Mutating a minibinder against a cupin domain

A site built mostly from β-strands poses two chemical problems at once: its exposed backbone needs hydrogen-bond partners, and its mixed polar and nonpolar side chains need a complementary surface. Here the site belongs to a cupin domain-containing protein from the Terrabacteria group, and the binder has 85 residues. All structures and binding changes are computed, not measured.

Target: MTQIPEGVQSGWHYHPGEEVGYILAGTVEMHVKGREPVILAAGDGFLIPPRTPHNAKDVGPGTGQMLSVYLVDPTEPVSTLVDERSDEHSAWNG

Starting binder: SRERVLRRMREKAEEAAEEYNRENPDNYISVEVEPVYDKYGELIGATLYIYENGSKTPAFSAKMTSFDKYPGPNVQLSDGPFPFV

In silico complex, binder last:
């Protein structure tokens, strides 16, 4: 069972395979590249496609808890951080 | 093998559900993992189903098919604060 402490975010990252999750407790704001952010609460599920940057934020109250399954090749890193904040913010400018 | 990955996915999802259910007696979940085959009968993935409180209609389901994209894919579950997501 995966946990995100209140007010914490995973940071932008991706996985080599699918991630499927189901929120068991708390409230998570899920940001996925190319999509509008969504608020997920207990009873909501999500799927992140392979190699798709995303960021999960616990927006509280309390700790986010979820069942998360990752279909990944064991020879690859499960998570790869994406350093997009400076470029996206600067280049877009509006 | 892909069958072993599927069996382990099922086992780990069931363990997570049991852990949650033990701590939440007024609301419980169950999980099912169903194999996904292509038109030639090859195992290419799995569908995860989540059921709440004895409902026969899934509260959530999602299909994972990337077995075809990765040689020997494996299932990982994270436990504890913030290792993935």
């Amino acid at each position: 069972m995966t946990q995100i402490p209140e007010g914490v975010q995973s940071g932008w990252h991706y996985h080599p395979g699918e991630e499927v999750g189901y929120i068991l407790a708390g409230t998570v704001e899920m940001h996925v590249k190319g999509r509008e952010p969504v608020i997920l609460a207990a009873g909501d599920g999500f799927l992140i496609p392979p190699r798709t940057p995303h960021n999960a934020k616990d927006v509280g109250p309390g700790t986010g808890q979820m069942l998360s399954v990752y279909l990944v090749d064991p020879t690859e890193p499960v998570s790869t951080l994406v350093d997009e904040r400076s470029d996206e913010h600067s280049a877009w400018n509006g | 093998s892909r069958e072993r990955v599927l069996r382990r996915m099922r086992e780990k999802a069931e363990e997570a559900a049991e852990e949650y259910n033990r701590e939440n007696p007024d609301n419980y979940i169950s999980v099912e993992v169903e194999p996904v085959y292509d038109k030639y009968g090859e195992l290419i993935g799995a569908t995860l189903y989540i059921y709440e409180n004895g409902s026969k209609t899934p509260a959530f389901s999602a299909k994972m098919t990337s077995f075809d994209k990765y040689p020997g894919p494996n299932v990982q579950l994270s436990d504890g604060p913030f290792p993935f997501v």

At the outset, the binder's third strand lays Phe60, Ala62 and Met64 around target Val20, while its fourth strand pairs with the target backbone at Tyr70 and Val72. Its helix covers target Leu24, Leu67 and Val69. Each design is made from, and compared with, the parent sequence, meaning the best one so far.

D68K is predicted to be beneficial and enters the parent sequence. Neither Asp nor Lys at this loop position keeps a steady hold on the target. Elsewhere, binder Leu48 reaches target Val20, and a backbone hydrogen bond to target His13 passes from binder Val85 to Phe84. The effect of the charge reversal is presumably indirect.

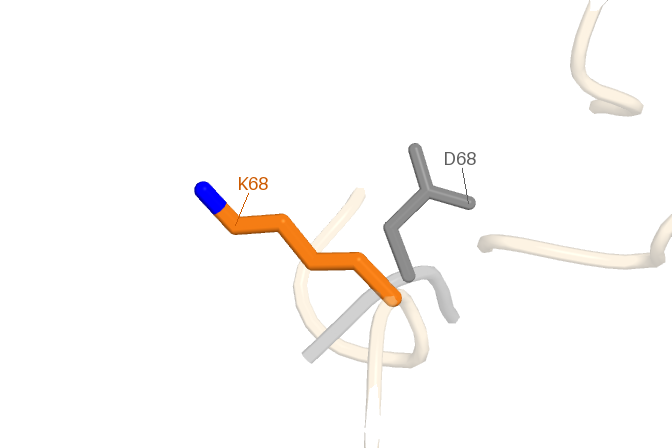
D68K, with no target residue near enough to draw; close-ups show the old side chain in gray, the new in orange and target residues in blue. In every panel, a dashed line is a polar contact in that particular model; only those that persist from model to model count as bonds in the text.

With A59Y, computed binding goes down, and Ala stays. Both side chains only graze target Tyr22 from the third strand, so the ring adds bulk without improving that contact. Why it does harm is unclear.

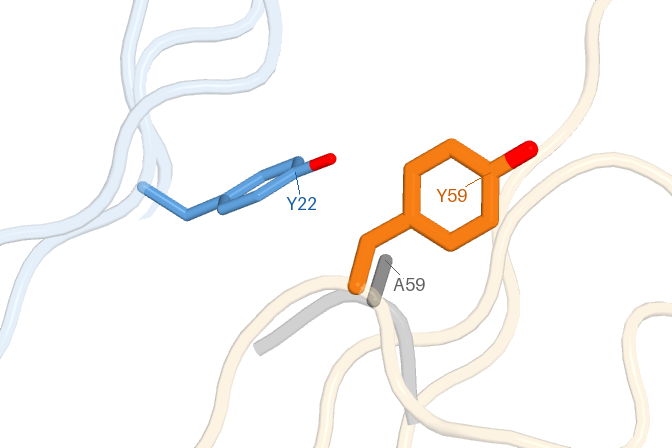
A59Y beside target Tyr22.

M64E is predicted to be strongly deleterious and is dropped. In the third strand, Met64 lies against target Glu18, Val20, Val69 and Leu71, whereas the Glu variant cannot be placed reliably. The likely cost is burying a carboxylate among nonpolar groups and next to another acid.

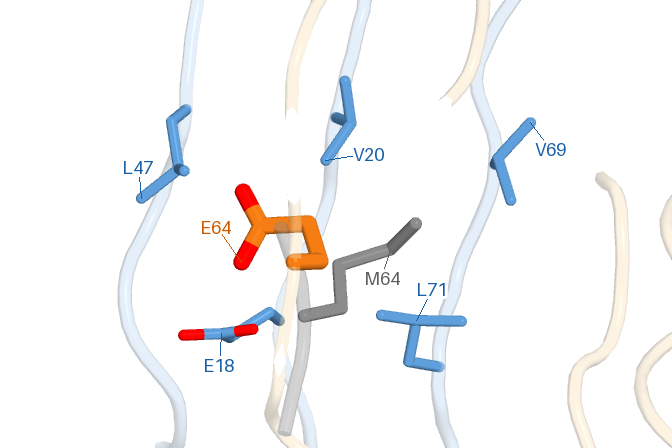
M64E with target Glu18, Val20, Leu47, Val69 and Leu71.

The E3R/N74I/D79S design is predicted to bind better and becomes the parent sequence. In the preceding parent, Asn74 has no persistent contact. Now the binder shifts, and Ile74 in the fourth strand makes a backbone hydrogen bond with target Tyr70 while nestling against Tyr70, Val72 and Val78. Binder Ser79 skims target Thr63 to Gln65, and helix position 3 stays out of contact. Ile74 is the plausible contributor, but the three mutations are not separated.

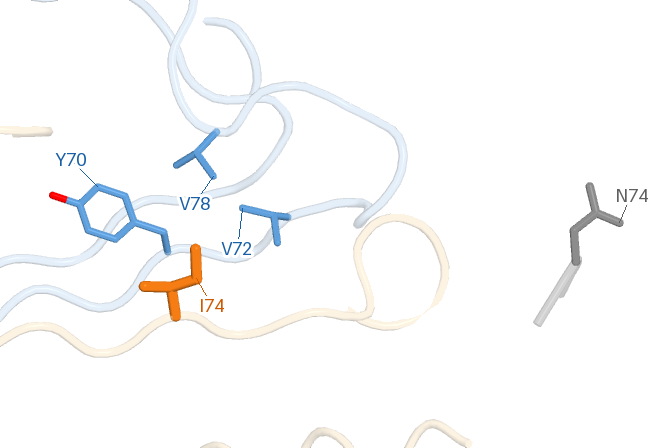
N74I with target Tyr70, Val72 and Val78, the old binder superposed on the new pose.

N27V lowers computed binding and is set aside. This loop position engages the target with neither residue. Binder Ile74 loses its packing with target Val72 and Val78, which suggests an indirect cost.

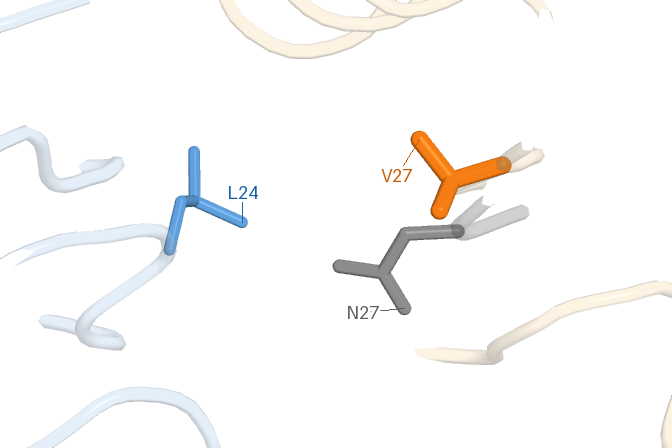
N27V near target Leu24.

F82M is predicted to be deleterious, so Phe remains. From the binder's tail, Phe82 rests on target Val28, Asp58 and Met66. Met instead lies along the target's N-terminal stretch, including Ile4, Pro5 and Val8, and pairs its backbone with Gln3. The new arrangement apparently fails to make up for the old one.

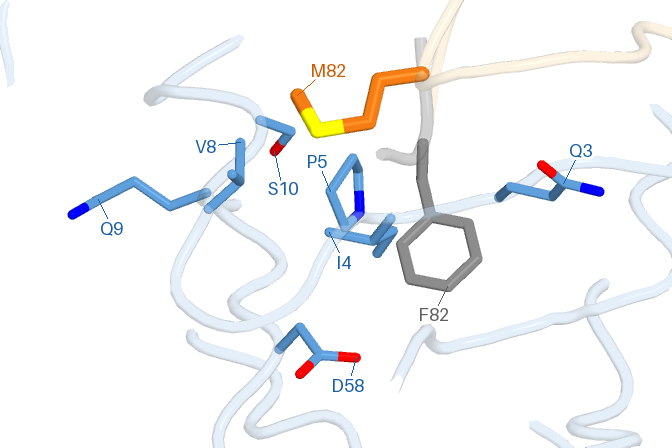
F82M with target Gln3, Ile4, Pro5, Val8, Gln9, Ser10 and Asp58.

After Y70F, computed binding falls, and the parent sequence stands. The binder's loop residue Tyr70 hydrogen-bonds to the backbone of target Pro16 and contacts Pro16, Gly17, Leu71 and Val72. Phe touches only Val72 and Asp73, so the hydroxyl probably anchors the ring in place.

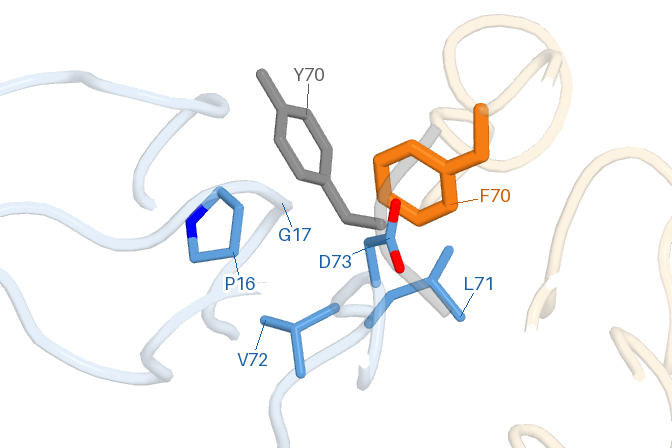
Y70F with target Pro16, Gly17, Leu71, Val72 and Asp73, the old binder overlaid on the new pose.

The I74F design is predicted to bind far worse and is discarded. Phe merely brushes target Tyr70, Leu71 and Val72, giving up both the close packing of Ile and its backbone bond to Tyr70. A compact, β-branched side chain seems to suit this strand pairing better than a large ring.

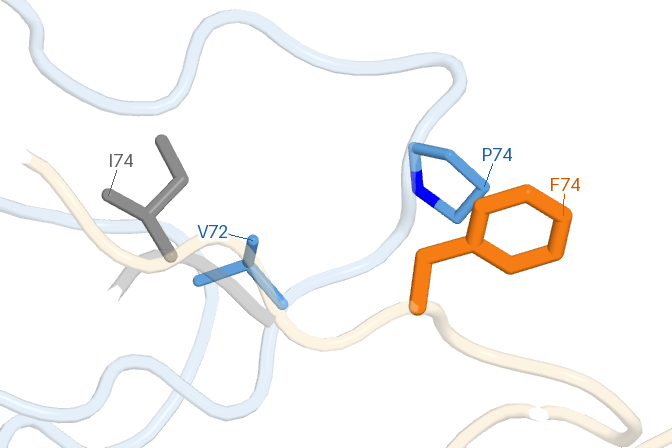
I74F with target Val72 and Pro74, the old binder superposed on the new pose.

F67D sends computed binding sharply down and is not kept. Phe67 covers target Leu71 from a loop, while Asp finds no lasting partner, and neighbouring binder Ser66 loses its backbone bond to target Glu18. As at position 64, an acid appears to be a poor substitute for nonpolar cover.

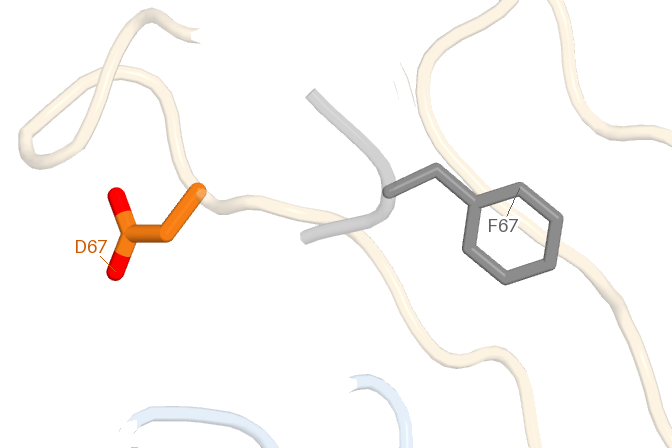
F67D, the old binder overlaid on the new pose, with no target residue near enough to draw.

P81Y is predicted to be highly deleterious, and Pro stays. Neither residue has a steady target contact in this comparison, so the contacts do not explain the loss. Proline may help by restricting the tail's backbone.

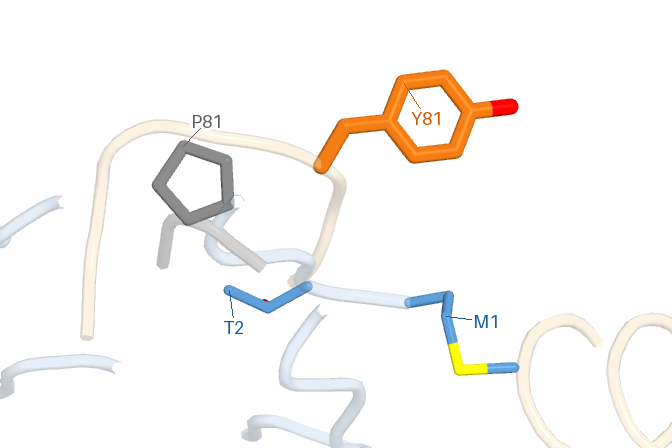
P81Y with target Met1 and Thr2, the old binder superposed on the new pose.

With P73V, computed binding goes up, and the mutation joins the parent sequence. Pro73 only skims target Tyr70 and Leu71, whereas Val sits against Leu71. Valine also suits β-structure better than proline, which may help the fourth strand. The gain comes even though binder Phe84 lets go of target Tyr70 and Val78.

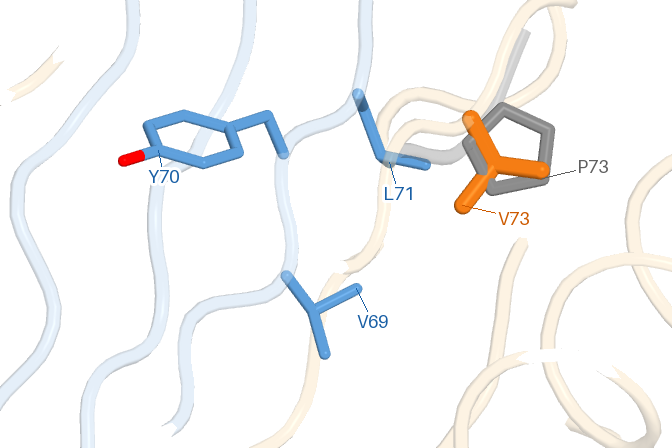
P73V with target Val69, Tyr70 and Leu71.

V85L is predicted to be neutral and is not adopted. The terminal Val lightly touches target His15 and Tyr70. Leu reaches target Ala56, and its backbone hydrogen-bonds to His13 and His15, but these additions bring no evident advantage.

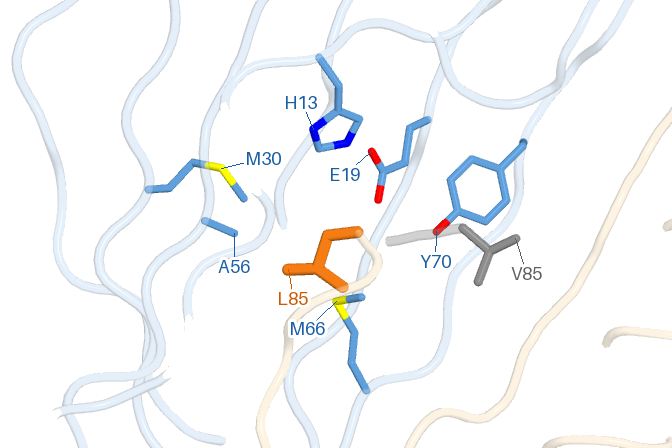
V85L with target His13, Glu19, Met30, Ala56, Met66 and Tyr70, the old binder overlaid on the new pose.

The A59I/A62F/L77I design is predicted to bind worse, leaving the parent sequence unchanged. In the third strand, Ile59 and Phe62 meet the same target residues as the alanines did, Tyr22 and Val20. In the fourth, Ile77 adds target Leu24 and Leu67 to the existing Gln65 contact. However, binder Ile29 leaves Leu24, and binder Glu52 loses its hydrogen bond to Tyr22. Extra bulk may disturb the fit, though no single mutation can be blamed.

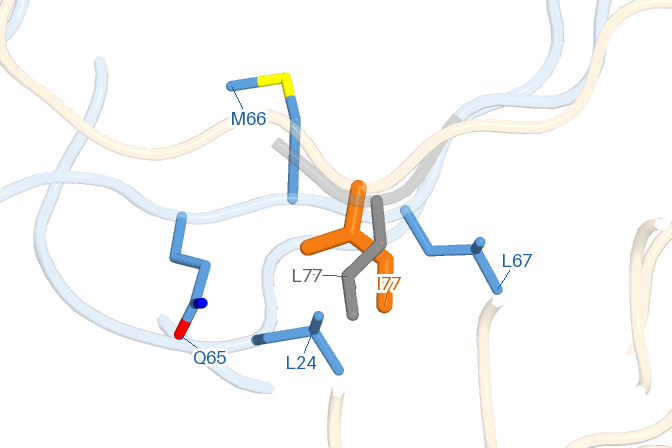
L77I with target Leu24, Gln65, Met66 and Leu67.

F60H/M64L/F82A leaves computed binding about the same and is not carried forward. In the third strand, His60 keeps target Tyr22, Gly45 and Phe46, trading Val20 for a hydrogen bond to the Phe46 backbone. Leu64 retains the partners of Met except target Val69, and Ala82 exchanges the ring's broad contact for target Val8. Each may be tolerated, or gains and losses may cancel.

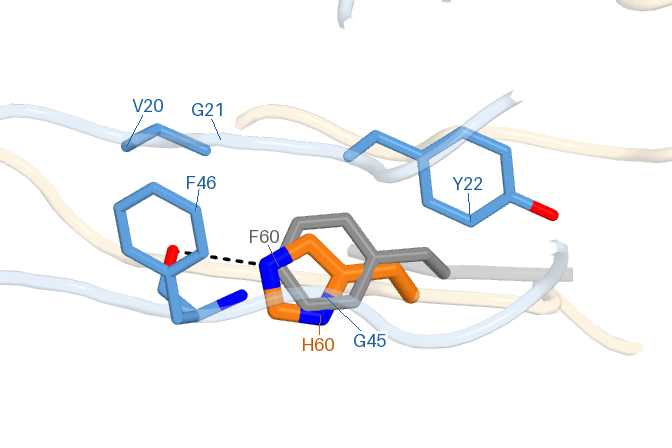
F60H with target Val20, Gly21, Tyr22, Gly45 and Phe46.

For F82N the prediction is neutral, and Phe is retained. In this parent, the ring spans target Val28, Asp58 and Gly64 to Met66. Asn instead hydrogen-bonds to the backbone of target Val8 and Ala56, and through its own backbone to Asp58. Polar contacts seem able to replace aromatic packing here, although the contacts made by Met could not in an earlier parent.

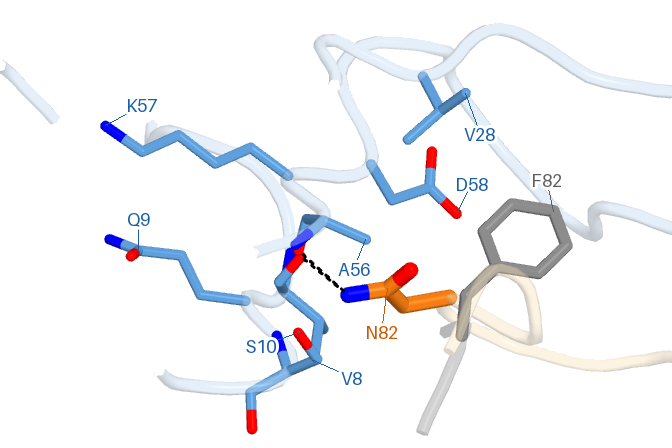
F82N with target residues including Val8, Val28, Ala56 and Asp58.

F84I makes no appreciable difference to computed binding and is not taken up. The backbone bond from this tail position to target His13 gives way to glancing contacts with target His13, His15, Tyr70 and Ser79. Neither that bond nor the ring appears essential.

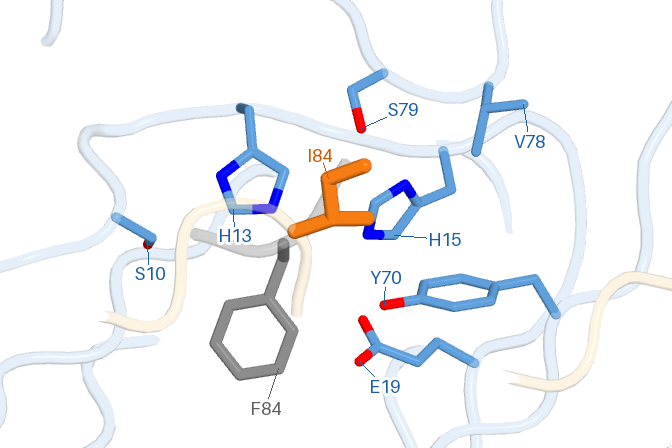
F84I with target residues including His13, His15, Tyr70 and Ser79.

The best design overall carries E3R/D68K/P73V/N74I/D79S. It is predicted to bind far better than the starting binder, through a confidently modelled interface.

Final binder: SRRRVLRRMREKAEEAAEEYNRENPDNYISVEVEPVYDKYGELIGATLYIYENGSKTPAFSAKMTSFKKYPGVIVQLSSGPFPFV

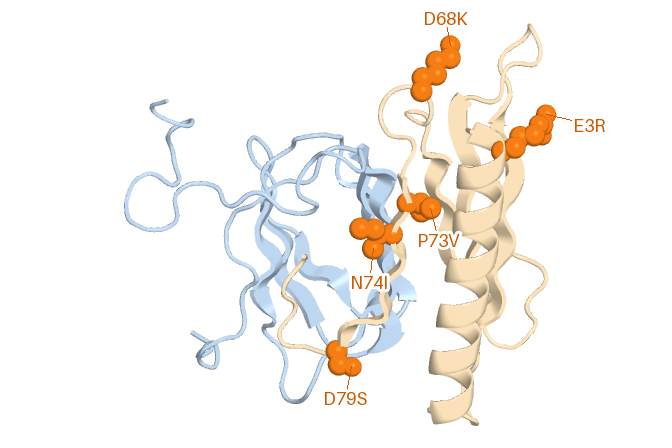
The final complex, with the target in pale blue, the binder in pale orange and the mutated side chains as orange spheres.

The predictions favor a binder that extends the target's sheet, pairing binder Gly72, Ile74, Gln76, Ser78 and Gly80 with target Val72, Tyr70, Ser68, Met66 and Gly64. Along that strand they prefer β-branched nonpolar residues, Val at 73 and Ile at 74. Beside it they favor nonpolar cover for target Val20, Val69 and Leu71, supplied by binder Phe67 and Met64 (possibly Leu), along with a Tyr at binder position 70 whose hydroxyl can reach target Pro16. The tail is more permissive, accepting Phe or Asn at 82, Phe or Ile at 84, and Val or Leu at 85.

The computed outcomes argue against acids at binder positions 64 and 67, Phe at 74 and Tyr in place of Pro81. Less strongly, they disfavor Val at 27, Tyr at 59, Phe at 70, Met at 82 and the combination A59I/A62F/L77I.